# An antibody Fv against a Flavobacteriaceae antibiotic biosynthesis monooxygenase

Target sequence: MKIIIGKWHVKHECIDDFITLSKQATDISRKEAGNISFTFSEIKTDVNMFLFFEEWKGQQAIDFHVSQDYFKEFMLKSERMLLSKPAITIYDIESQTTL

Starting Fv: VH: QVQLQQSGPGLVKPSGTLSLTCAVSGASLLWFAIYSWVRQSPGRGLEWIGGIYVYGSTKYSPSLKSRVTMSVDQPKNQFSLHLTSVTAADTAVYYCARDLLRYDYWGQGTLVTVSS VL: DIQLTQSPSSLSVSVGDRVTITCRASQAVGNYLAWYQQKPGKAPKLLLYAASNLASGVPSRFSGSGSGTDFTLTISSLQPEDFATYYCQHYGLGYFFGGGTKVEIK

The predicted pose of the binder on its target:
Amino acid sequence: MKIIIGKWHVKHECIDDFITLSKQATDISRKEAGNISFTFSEIKTDVNMFLFFEEWKGQQAIDFHVSQDYFKEFMLKSERMLLSKPAITIYDIESQTTL
Amino acid sequence: QVQLQQSGPGLVKPSGTLSLTCAVSGASLLWFAIYSWVRQSPGRGLEWIGGIYVYGSTKYSPSLKSRVTMSVDQPKNQFSLHLTSVTAADTAVYYCARDLLRYDYWGQGTLVTVSS
Amino acid sequence: DIQLTQSPSSLSVSVGDRVTITCRASQAVGNYLAWYQQKPGKAPKLLLYAASNLASGVPSRFSGSGSGTDFTLTISSLQPEDFATYYCQHYGLGYFFGGGTKVEIK
């Protein structure tokens, strides 16, 4: 299992457009067979900051996701909406315990 | 403007290794794009060889995967193709390309001849 | 594997003609089909993607249609610079190219 965490800093004037675009990408991503979960959130402790929290079955699932036209279009359309490059990290999960 | 510039030898001996490098200028390598190699042999059409993501994941043509490797050098903004155990059937024009929404940028092409 | 069969393999046409090139996939590929133009000694150039979407900078005389297994590239009024070989490509289930269609000026 792999987790992707993305932090996105959005221009104030682009927030509504970014939310709309991100909700559409979230809905499509959740339909992928390799997606375990996909969450889009606003970070209330940081102005105009958003979080993607994603759980994927493995590297093949991530490669398939990244290869999709809707994902690439999201990356290209959102580029102009951002104050900085998104901080995106992929974590390899060796074990997990749910409390 | 994004440009892909190919380099590597145009003559390879049979059983040797074909090695090509593609240098990207005008943009950094995009982690969500696939950096690919396509070849075109005389009298035949285009053939996909494979592609690589910046983070190292690869996809290779099933007919070539036993002989092909690809790599990315992120600091140099380059990606490379290695094809081993070449024969005359591997004589072709080799292209590198960026696969973002399709092959939107191509290298200039390199004719590689496999000959003694 | 997916086979892409282009028809015709070549054609001779005059400036101003409407040109139609077909690409048939051996199995359904949705709309995951692109078209490329290649002139002698040059790399291919993207014309269309997703069956019908025009690539940036491509003249509006080029259009594409189809889905599933049958696809068409149309040049509404051929210009002298349109003499080239045209390739279809499927992307998705793998990466496959058609055999090409050579468009020659009569």

The site was mostly helical, spanning target Q59 to L76, with K85, I88 and I90 alongside. It offered hydrophobic side chains such as V66, F71, M75 and L76, and charges at D63, D69 and K72.

Binder residues are labelled heavy or light and numbered sequentially along each chain; unlabelled residues are the target's. All structures and binding outcomes here were computed, and none was measured.

## The heavy-chain loops and their light-chain neighbours

The first design was heavy Y53F + light G30R. The tyrosine had packed on target D63 and V66 and hydrogen-bonded to the D63 backbone; the glycine had no stable contact. Predicted binding was stronger, making this the current lead. Phenylalanine kept the packing, so the hydroxyl seemed dispensable. The arginine stayed clear of the target, while heavy D99 gained a backbone hydrogen bond with K72.

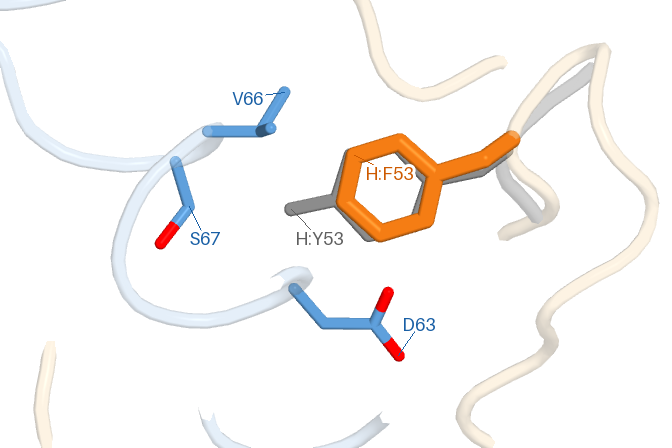
Heavy Y53F near D63, V66 and S67, with the old side chain gray, the new one orange and target residues blue. In every panel, a dashed line is a polar contact in that particular model; the text follows the consensus of the predictions, so the two can differ.

Heavy I34L + heavy Y55I replaced an isoleucine grazing S67 and a tyrosine hydrogen-bonded to D63. Predicted affinity decreased sharply. The leucine made no lasting contact, and the new isoleucine only brushed Q59 and I90. Losing a donor to the D63 carboxylate was the likelier cost.

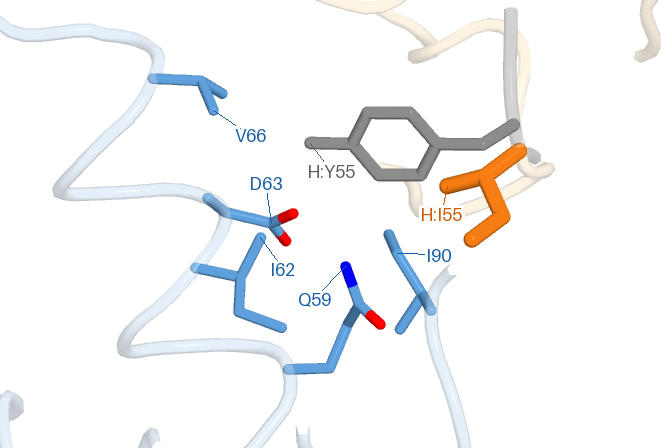
Heavy Y55I among Q59, D63 and I90.

Next came heavy Y55L + heavy L101F + heavy R102Y + light Y91R. The old residues had, respectively, bonded to D63, packed on E73 and L76, formed a salt bridge with D69, and grazed D69. Predicted binding was much weaker. Heavy F101 packed more widely and light R91 took over the D69 bridge, but heavy Y55's bond was gone and heavy D99 released K72. Extra packing apparently could not offset those polar losses.

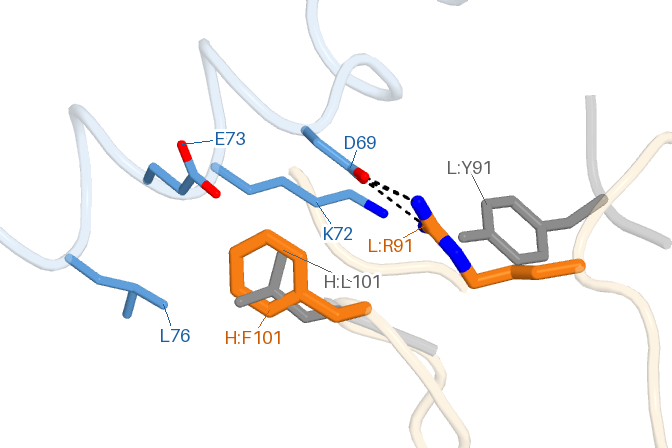
Heavy L101F and light Y91R beside D69, K72, E73 and L76.

Heavy W31M + heavy F53Y + heavy Y55K + heavy D99E altered the tryptophan lying on V66, F71, M75 and I88, both rings at D63, and the aspartate paired with K72. Predicted affinity fell steeply. No reliable pose emerged, so contacts could not explain the result.

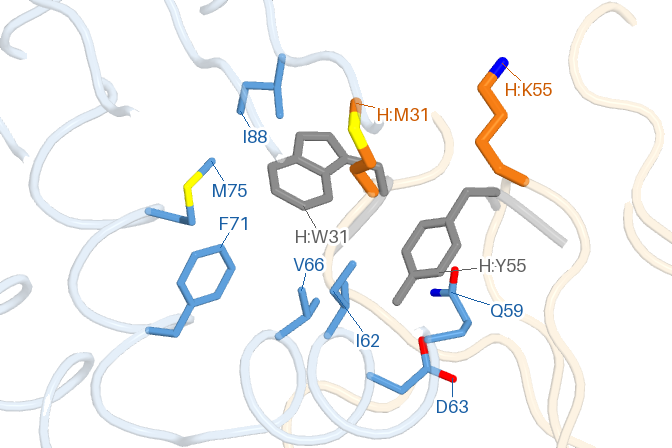
Heavy W31M and heavy Y55K, laid onto the earlier pose, near D63, V66, F71 and M75.

In heavy W31V + heavy L100H + heavy R102D, the same tryptophan went, along with a leucine against K72 and L76 and the arginine bridging to D69. Predicted binding weakened. The pose shifted, valine lost the hydrophobic patch, histidine kept only L76, and aspartate barely reached L76. Valine was probably too small, and an acid ill suited to partnering D69.

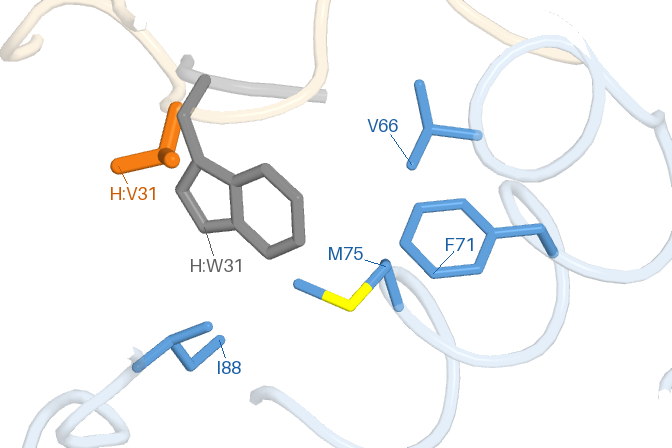
Heavy W31V opposite V66, F71, M75 and I88.

Heavy S57W + light Y32L exchanged a serine hydrogen-bonded to D63 and a tyrosine just touching Q68. The result was far weaker predicted binding, with no dependable pose. Tryptophan could not be expected to mimic the small hydroxyl, though no contacts were available to test that explanation.

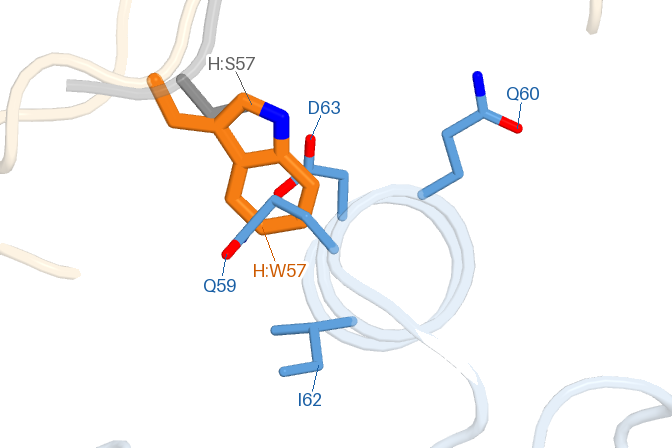
Heavy S57W, laid onto the earlier pose, near Q59, Q60, I62 and D63.

Heavy F32Y + heavy Y55G + heavy S57E + heavy L100V changed a ring on F71 and M75, both hydroxyl donors to D63, and the leucine at K72 and L76. Predicted affinity decreased greatly. Tyrosine and valine preserved their predecessors' contacts, but glycine and glutamate held nothing, and heavy F53 lost its packing. Stripping D63 of donors while placing an acid nearby probably did most of the damage.

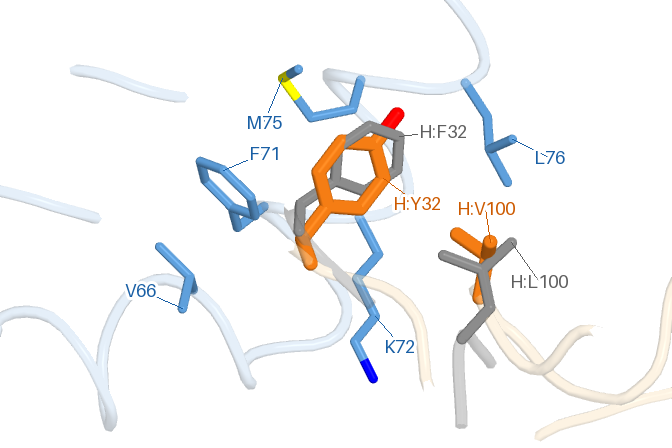
Heavy F32Y and heavy L100V beside F71, K72, M75 and L76.

Heavy W31I + heavy D99N + heavy L101F + light Y32D replaced the tryptophan on the hydrophobic patch, the K72 salt-bridge partner, the leucine on E73 and L76, and the tyrosine near Q68. Predicted binding was weaker. Isoleucine retained only M75, asparagine and aspartate made no stable contact, and heavy R102 lost D69. The phenylalanine again spread across the helix, seemingly without compensating.

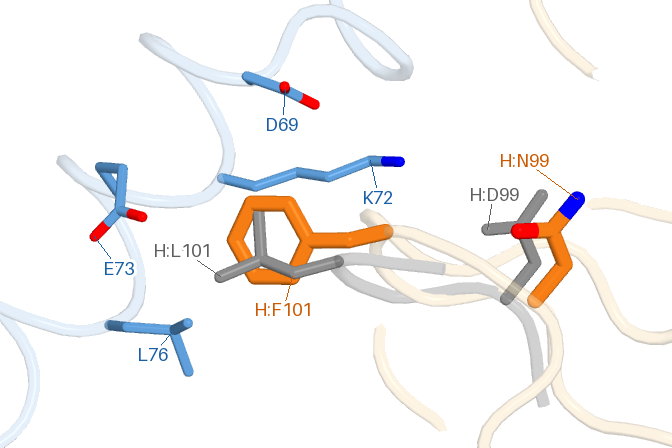
Heavy L101F and heavy D99N near D69, K72, E73 and L76.

## The edges of the site

Heavy K59H + light G92F + light Y95H changed positions that had no steady hold on the target. Predicted affinity increased, and this became the current lead. Heavy H59 packed on D63 and hydrogen-bonded to it, plausibly helping by further satisfying the carboxylate. Neither new light residue made a stable contact, although light Y32 gained a bond to Q68 and light Y49 packed on D69.

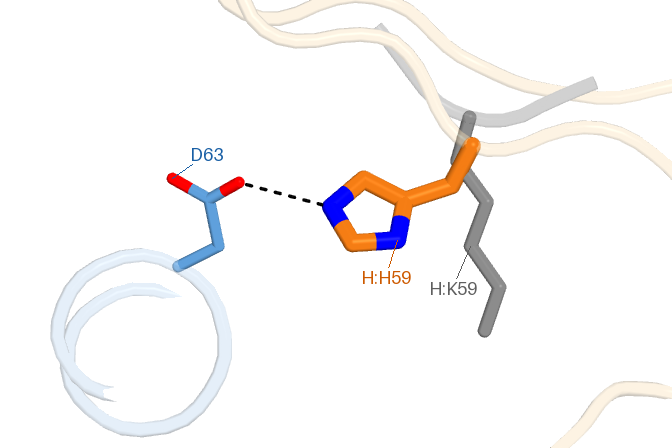
Heavy K59H beside D63.

Heavy S28E + heavy I34V + light Y91A + light G94K followed. The serine and glycine had been free of contacts, the isoleucine had grazed S67 and K72, and the tyrosine had by now packed on and bonded to D69. Stronger predicted binding made this the current lead. Heavy E28 formed a salt bridge with K85, while the other new residues stayed off the target. Light Y32 gained a bond to the D69 backbone, and light F92 now lay on F64, S67 and Q68. These gains seemingly outweighed losing light Y91's contacts and heavy D99's hold on K72.

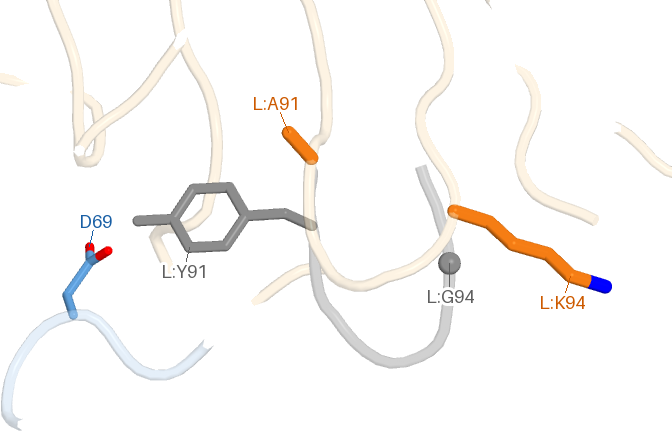
Light Y91A and light G94K, shown with D69.

## Target F64 to D69 and the neighbouring helix

Heavy L100I + light Y32F + light F92M altered the leucine on L76, the tyrosine bonded to Q68 and D69, and the ring on F64, S67 and Q68. Predicted affinity decreased. Isoleucine kept the packing and the backbone bond to K72, but light F32 only skimmed D69 and methionine held only F64. That pointed to the light-chain swaps.

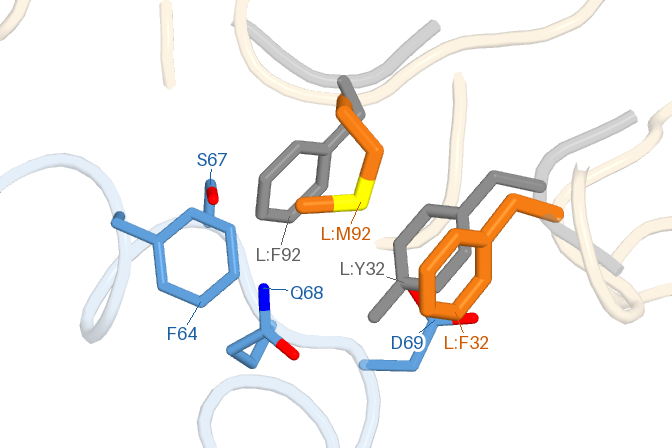
Light F92M and light Y32F facing F64, S67, Q68 and D69.

Heavy F53M + light F92P removed the rings packed on D63 and V66 and on F64, S67 and Q68. Predicted binding came out weaker. Methionine retained only D63 and proline only S67, suggesting that broad aromatic faces covered this helix better.

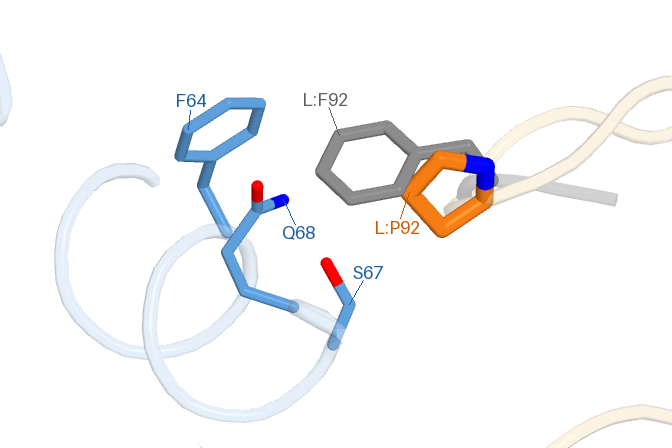
Light F92P near F64, S67 and Q68.

Heavy S57G + light Y32F + light F92G took away the serine at Q59 and D63, the hydroxyl serving Q68 and D69, and the ring over F64. Predicted affinity dropped substantially. The replacements made glancing contact at most. Heavy D99 regained K72, which apparently could not repay the lost hydrogen bonds and packing.

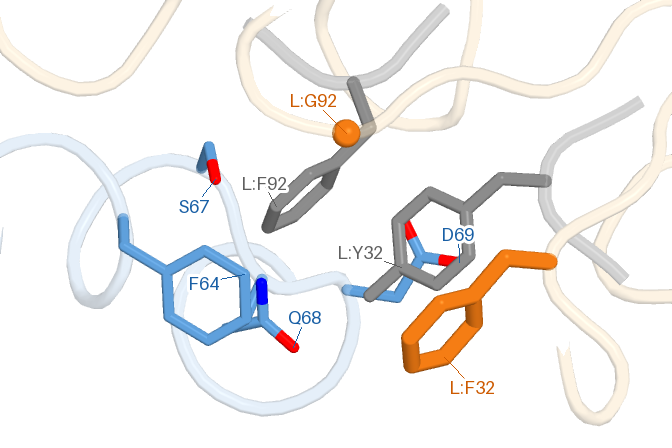
Light Y32F and light F92G beside F64, S67, Q68 and D69.

Heavy F32M + heavy L100Q replaced the residues lying on F71 and M75 and on L76. Predicted binding was far weaker. Methionine touched the same partners as the ring, and glutamine kept the backbone bond to K72 but left L76. A polar amide probably suited that leucine poorly.

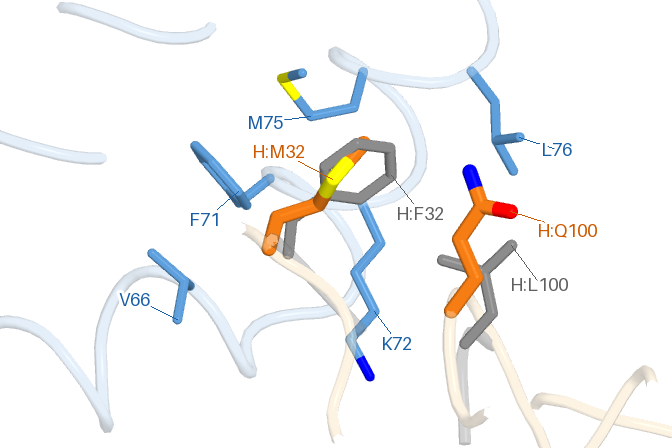
Heavy F32M and heavy L100Q near F71, K72, M75 and L76.

Heavy F32M + light F92L exchanged the rings on F71 and M75 and on F64, S67 and Q68. A large decrease in predicted affinity followed. Methionine again kept its partners, leucine missed Q68, and light Y32 lost its D69 backbone bond. These modest changes did not fully explain the drop; with heavy F32M in both this and the previous design, the ring's shape may have mattered.

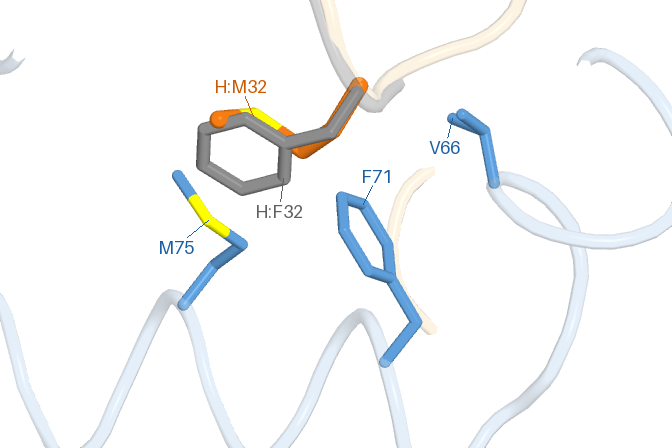
Heavy F32M against V66, F71 and M75.

Heavy S57L + light Y32F removed the hydroxyls bonded to D63 and to Q68 and D69. Predicted binding weakened markedly. Leucine packed on D63, but heavy Y55 and heavy H59 both lost their bonds to it, and light F32 barely met D69. The bulkier, nonpolar leucine probably disrupted the whole donor cluster.

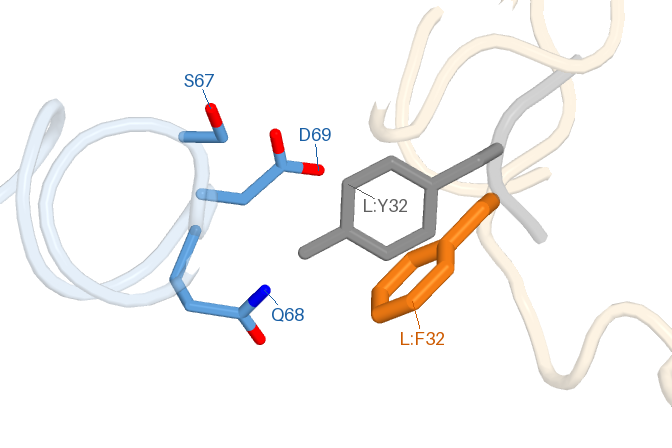
Light Y32F near S67, Q68 and D69.

## The complete interface

The best design overall was the tenth, carrying heavy S28E + I34V + Y53F + K59H and light G30R + Y91A + G92F + G94K + Y95H. Its predicted binding was far stronger than the starting Fv's, with a confidently modelled interface.

Final Fv: VH: QVQLQQSGPGLVKPSGTLSLTCAVSGAELLWFAVYSWVRQSPGRGLEWIGGIFVYGSTHYSPSLKSRVTMSVDQPKNQFSLHLTSVTAADTAVYYCARDLLRYDYWGQGTLVTVSS VL: DIQLTQSPSSLSVSVGDRVTITCRASQAVRNYLAWYQQKPGKAPKLLLYAASNLASGVPSRFSGSGSGTDFTLTISSLQPEDFATYYCQHAFLKHFFGGGTKVEIK

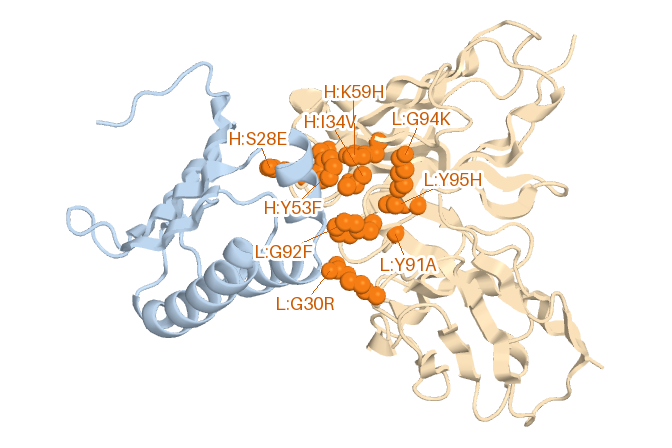
The final complex, with the target pale blue, the binder pale orange and side chains differing from the start as orange spheres.

Because swaps always came in groups, preferences at single positions remained inferences. The predictions favored surrounding target D63 with hydrogen-bond donors: heavy Y55, a small heavy S57 and heavy H59. They favored aromatics on the nonpolar surfaces, with heavy W31 and heavy F32 on F71 and M75, heavy F53 on V66, and light F92 on F64. Heavy L100 and heavy L101 covered L76. Light Y32's hydroxyl suited Q68 and the D69 backbone, while heavy R102 and heavy E28 supplied opposite charges for D69 and K85. The salt bridge to K72 appeared expendable.

The predictions disfavored removing or crowding the D63 donors, placing acids near D63 or D69, dropping light Y32's hydroxyl, putting polar side chains against L76, and trading the interface rings for smaller or more flexible residues.